User: The target is an acyl-CoA thioesterase from Sporichthya: MSDGGSGLKHRSELQVRWGDQDAYQHVNNVAYAAYLQEARAEMLDAAGVRAKASARQGTFVVARLKVEYLRQLTFRPAPIAVTTWVSAMSPARITLRCEIAEPVDDGLGPYCRGLTVLVPYDLENDYPRRVSEAEKAALTHFLVPDPQ

The starting minibinder is: GLSADDVRLRVKYRFNGDERTVEVTLAAIGFSLDIDIDPKDGRITVKWKAKDEENKFTAPADVKVEVEIEAAN

In silico complex, binder last:
């Protein structure tokens, strides 16, 4: 994809739970990863690529997970915003980016950045498969390539 | 120094019946964790980068790896 910035970033608003905090009353690092995973699932559902009843339809496996821990998050009643988008796509894999931030930009940057590489997978044959044309079309809606 | 914002990162794996652990203490904020699976043989590489250090561990082939982060204090 050579057209930078033409797609949409998917937005999730997620609740921070009191129990997500550690003994020092900061959201623990495991919870950040859970928020990213939930937001990723929501984006894939919105695109229509995550099959609910069949593992073969829209099945993806994680080949890489990178998490950058940038700002301390603490419990609050208001939700956090998690944005998720496709930054690169090839027939063999999909790269997703994700950010946890304030719902309204406070000028302080995100709490967390994530990068996830998904590989389409055929569970029946236990083998990587190619991204289908339907999956490609659906995911292109969320394609926002990295700046050059 | 030791602070309330520190975490322990543990990379655990079992090889030949023995549990092995790589452990480091990091500030909870200002680091990245990057877990990658080699497409050819499934080896898991765990990298972590803090302000002035980058470190890497690559597990033996066919070894399950657990990565844990918990409060240090």
């Amino acid at each position: 994809m050579s057209d930078g910035g033409s797609g949409l970033k998917h937005r999730s608003e997620l609740q921070v739970r009191w129990g997500d905090q550690d003994a020092y009353q900061h959201v623990n690092n495991v919870a950040y990863a859970a928020y990213l995973q939930e937001a990723r699932a929501e984006m894939l559902d919105a695109a229509g690529v995550r099959a609910k009843a069949s593992a073969r339809q829209g099945t993806f496996v994680v080949a890489r997970l990178k998490v950058e821990y940038l700002r301390q998050l603490t419990f609050r009643p208001a939700p956090i915003a998690v944005t998720t988008w496709v930054s690169a796509m090839s027939p063999a894999r999909i790269t997703l980016r994700c950010e946890i931030a304030e719902p309204v930009d406070d000028g302080l940057g995100p709490y967390c950045r994530g990068l996830t590489v998904l590989v389409p997978y055929d569970l029946e044959n236990d083998y990587p498969r190619r991204v289908s044309e339907a999956e490609k079309a659906a995911l292109t809606h969320f394609l926002v390539p990295d700046p050059q | 120094g030791l602070s309330a914002d520190d975490v322990r990162l543990r990379v655990k794996y079992r090889f030949n019946g023995d549990e092995r652990t790589v452990e480091v203490t990091l500030a909870a904020i200002g680091f990245s964790l990057d877990i990658d699976i080699d497409p050819k043989d499934g080896r898991i590489t765990v990298k972590w980068k803090a302000k002035d250090e980058e470190n890497k561990f690559t597990a033996p082939a066919d070894v399950k790896v657990e990565v844990e982060i918990e409060a240090a204090n």

Expert: All structures and outcomes here are computed predictions of the interface, not measurements.

User: What does the binder edit pair D34P+I69L do to predicted binding?

Expert: It weakens it sharply, leaving no reliable pose. In the starting baseline, binder D34 forms a salt bridge with target R64, and binder I69 rests against target N29 and Y69. Proline removes the charge and may distort the strand, though either edit could be responsible.

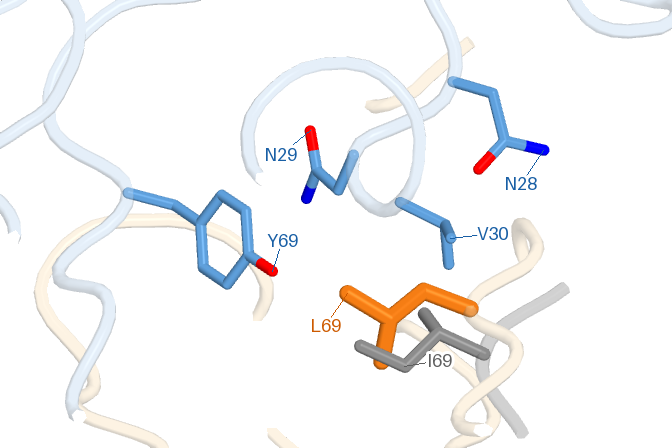
I69L near target N29 and Y69, with the old side chain gray, the new one orange and target residues blue. Dashes in these pictures mark polar contacts in a single prediction; some don't hold up in repeat predictions, and the text doesn't count them.

User: Where does G30W+F31W stand relative to the baseline?

Expert: Far behind in predicted binding, with no dependable placement. Binder G30 and F31 both hydrogen-bond to target Y69, backbone to backbone. Adjacent tryptophans may crowd that pairing.

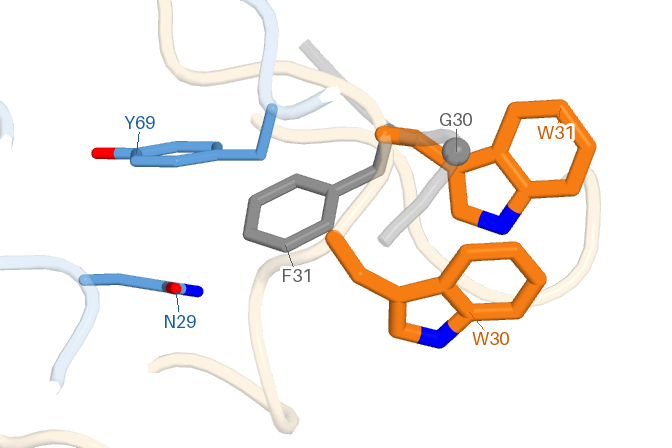
G30W+F31W beside target N29 and Y69.

User: Which way does predicted affinity move with V7I+I29L?

Expert: Steeply downward, and the pose becomes uncertain. Binder V7 only grazes target N29, whereas binder loop residue I29 nestles against target Y69, L70, R71 and Q72. Leucine branches differently and may fit less well.

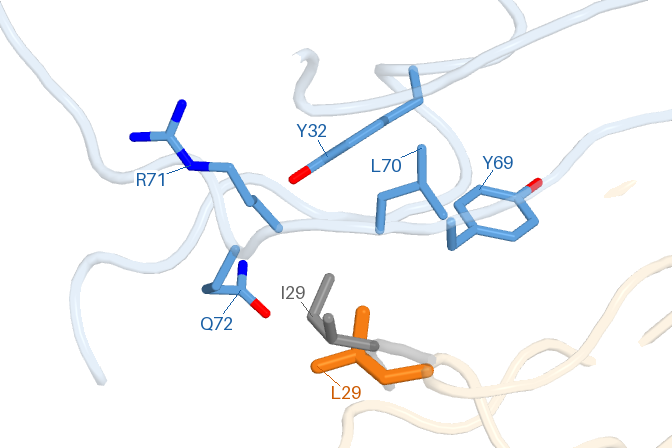
I29L beside target Y69 through Q72.

User: Would you expect A4F+S32Y to destabilise the complex?

Expert: Yes, severely; no convincing pose is predicted. Binder A4 lies against target Y24, and binder S32 against target E68. Aromatic rings may be too bulky for one or both sites.

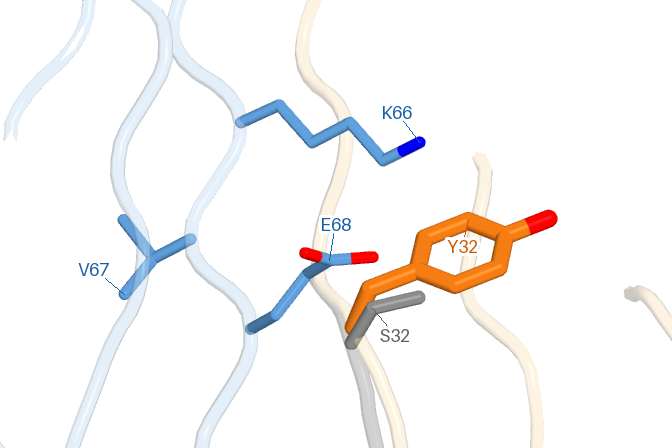
S32Y near target K66, V67 and E68.

User: What does F31Y+I37V do to binding?

Expert: Predicted binding holds steady. Both binder positions keep their backbone bonds, and Y31 adds a hydrogen bond to target N29. However, binder A28 loses its bond to that residue, binder V37 no longer packs against target A63, and binder I69 leaves target Y69. Gains and losses may cancel, and the baseline stays.

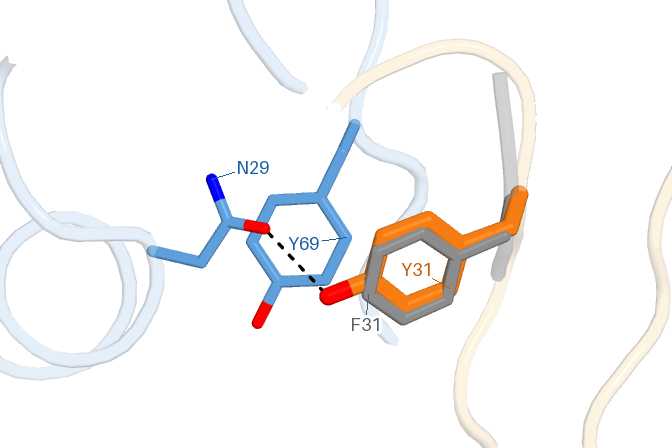
F31Y beside target N29 and Y69.

User: How does D36Y+I69A compare with the baseline?

Expert: It is predicted to fall far behind. Binder Y36 adds a hydrogen bond to target R64, and binder K40 reaches target P128. But binder A69 trades isoleucine's packing on target N29 and Y69 for a backbone bond to target N28. Losing that packing, or the negative charge near target R64, may outweigh the gains.

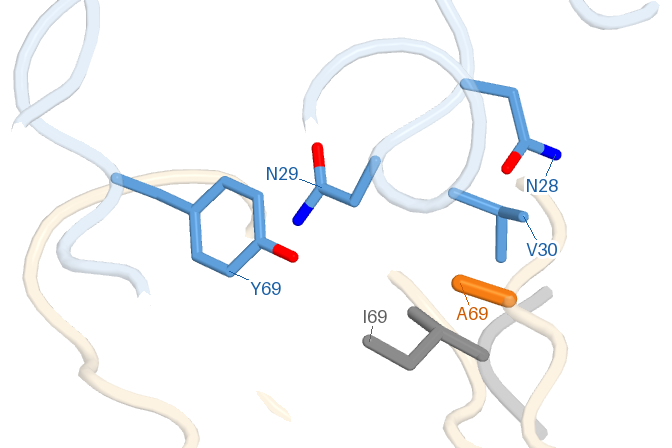
I69A near target N28, N29 and Y69.

User: Where does A4F+I29N take the affinity?

Expert: Far downward in the prediction, with no trustworthy pose. Phenylalanine again adds bulk by target Y24, while asparagine puts a polar group where binder I29 offered a hydrophobic surface to target Y69 through Q72.

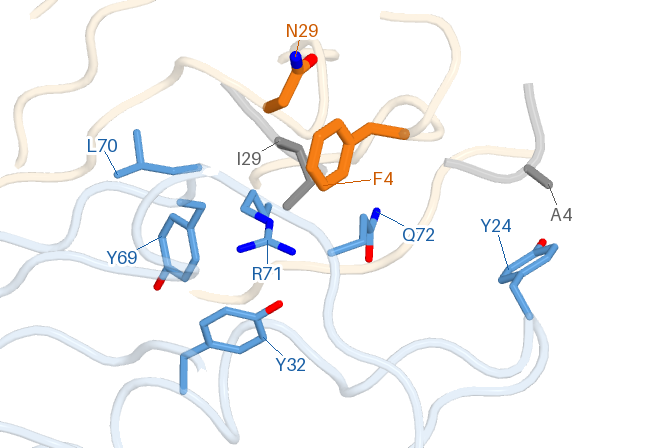
A4F+I29N with target Y24 and Y69 through Q72.

User: Would D5W+I29L destabilise the complex?

Expert: Yes, greatly, according to the model, which finds no reliable pose. Tryptophan replaces binder D5, which hydrogen-bonds to target H26. I29L has now accompanied large losses with different partners, casting suspicion on leucine without isolating it.

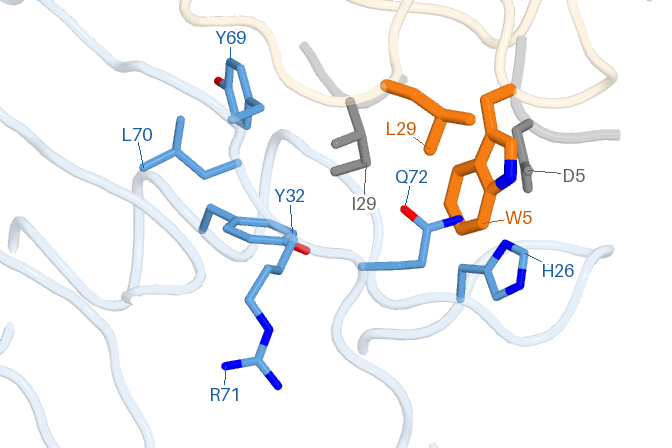
D5W+I29L near target H26 and Y69 through Q72, with the variant laid onto the earlier design's pose.

User: What does G30Q+S32P do to binding?

Expert: Predicted binding drops sharply, and no clear placement emerges. Binder G30 pairs with target Y69, and binder S32 touches target E68. Glutamine adds a side chain where there was none, and proline lacks a backbone NH, so either could upset this strand.

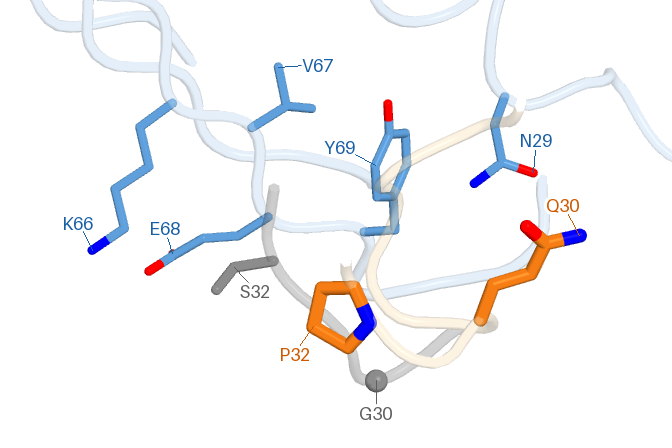
G30Q+S32P near target N29 and K66 through Y69, with the variant laid onto the earlier design's pose.

User: Where does A4P+D36E stand?

Expert: Ahead in predicted binding, so it becomes the baseline. Binder E36 lies against target R64, as aspartate did. Binder P4 has no steady contact with target Y24, and binder I69 slips off target Y69. The contacts don't explain the gain; glutamate's longer reach or proline's stiffening of the loop might.

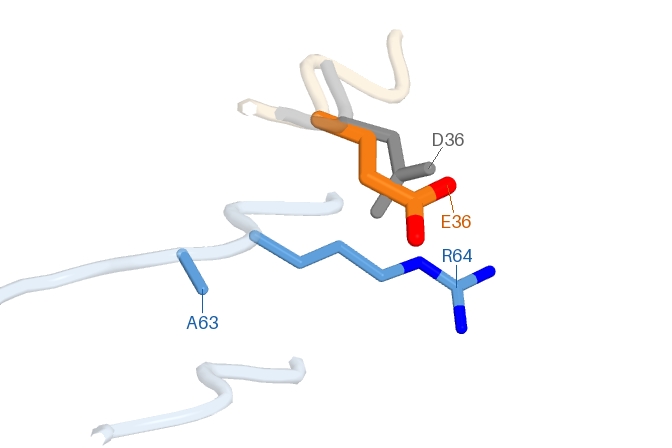
D36E beside target A63 and R64.

User: Which direction does affinity move with D5N+I29V?

Expert: It is predicted to stay put, as does the baseline. Binder N5 loses aspartate's hydrogen bond and just brushes target H26. Binder V29 keeps isoleucine's contacts with target Y69 through Q72, perhaps because both side chains are hydrophobic and beta-branched.

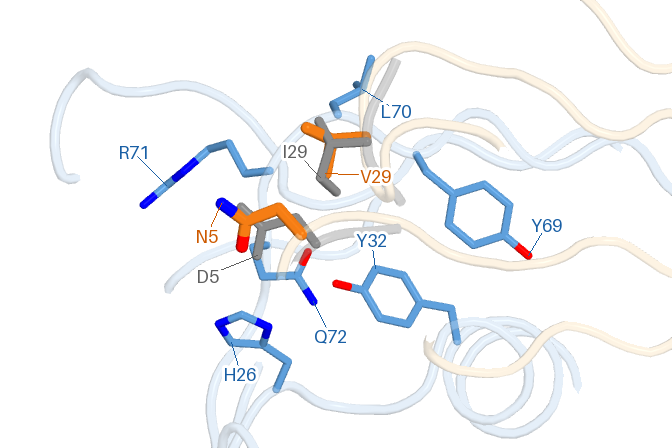
D5N+I29V with target H26 and Y69 through Q72.

User: Would you expect I29D+I37M to destabilise the complex?

Expert: Yes, the predicted loss is large. Binder D29 still touches target L70 and R71 but loses Y69 and Q72, while binder M37 keeps its backbone bond to target A63. Binder D5 also loses its bond to target H26. Binder A28 and I69 pick up packing, apparently too little to offset a charge at a site suited to hydrophobic residues.

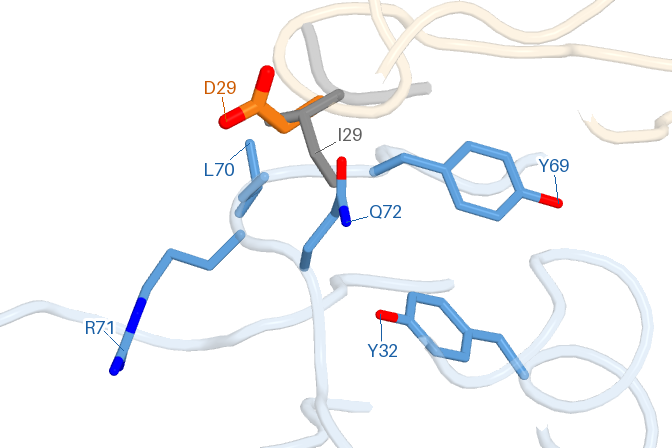
I29D beside target Y69 through Q72.

User: What does I37R+A71P do to binding?

Expert: It strengthens predicted binding, and both edits join the baseline. Binder R37 keeps the backbone bond to target A63, and binder position 71 has no steady contact before or after. Binder I69 regains target Y69, which may help, but neither edit can be credited alone.

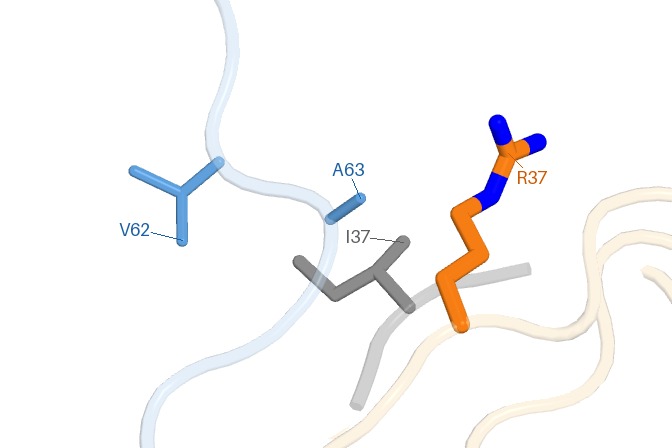
I37R beside target V62 and A63.

User: How does A28I+A72P fare against the baseline?

Expert: Far behind, by the prediction. Binder position 28 gives up its backbone bond to target N29 and leans on target Y69, which binder I29 stops touching. Binder P72, like the alanine, makes no steady contact. The larger I28 may be displacing its neighbour.

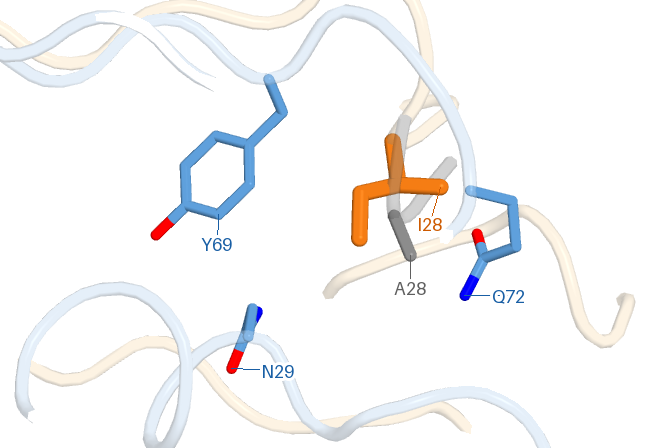
A28I near target N29, Y69 and Q72.

User: Which way does affinity go with A28I+I69V?

Expert: Sharply downward in the model. Binder I28 again loses the bond to target N29 and takes over target Y69 from binder I29. The shorter binder V69 touches target N29 but no longer Y69. The repeated rearrangement points toward A28I.

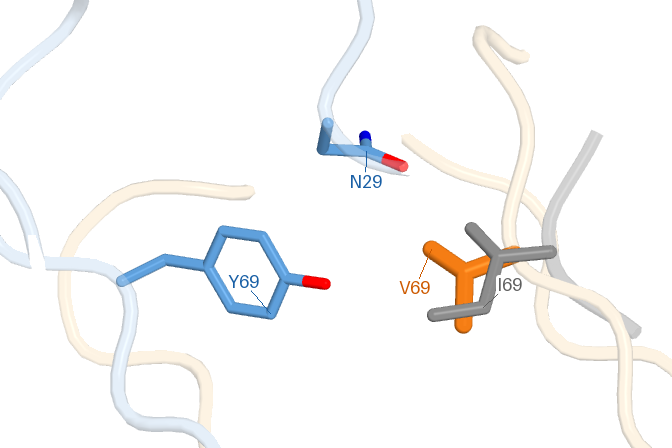
I69V beside target N29 and Y69.

User: Would S3G+A72P destabilise the complex?

Expert: No, predicted stability is about the same, and the baseline stands. Binder position 3 still has no steady contact. Binder P72 now touches target Y24 and binder P71 touches target N28, while binder D5 loses its bond to target H26. A72P seems tolerable, further implicating A28I in the earlier loss.

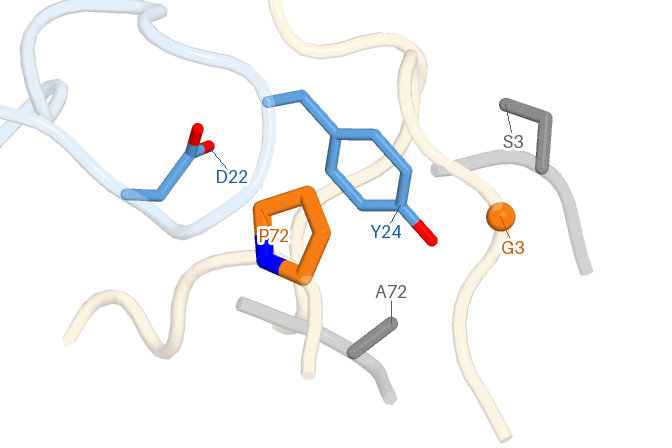
S3G+A72P near target D22 and Y24, with the old binder laid onto the new pose.

User: Which design is best overall?

Expert: The one carrying A4P+D36E+I37R+A71P, predicted to bind far better than the start, with a confidently modelled interface: GLSPDDVRLRVKYRFNGDERTVEVTLAAIGFSLDIERDPKDGRITVKWKAKDEENKFTAPADVKVEVEIEPAN

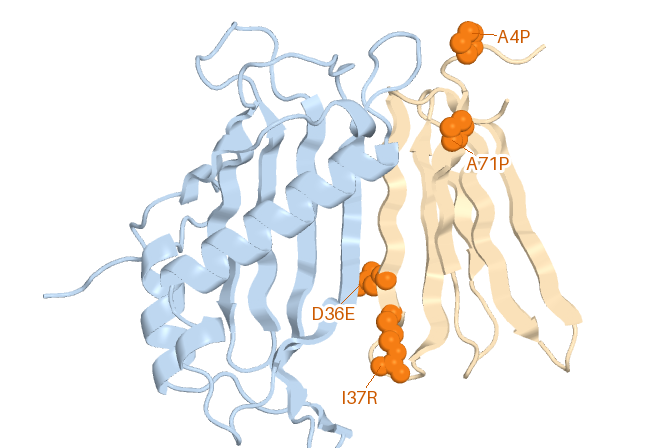
The final complex, with the target pale blue, the binder pale orange and the changed side chains as orange spheres.

User: What does this target want from a binder?

Expert: The predictions favor a strand, binder positions 30 through 37, pairing backbone to backbone with target Y69, V67, L65 and A63. Along it, they favor keeping glycine at binder 30, phenylalanine or tyrosine at 31, a small residue at 32, and acids at 34 and 36 beside the positive target R64. Binder 37 bonds through its backbone and accepts isoleucine, valine or arginine.

Around target Y69, they favor isoleucine or valine at binder 29, alanine at binder 28 with its backbone bond to target N29, and isoleucine at binder 69. Binder P4 and D5 meet target Y24 and H26 in the final model, though that hydrogen bond appears dispensable.

The predictions disfavor proline within the pairing strand, extra bulk at binder 28 or 30, aromatics at binder 4, and leucine or polar residues at binder 29. Because every edit came with a partner, these preferences remain inferences.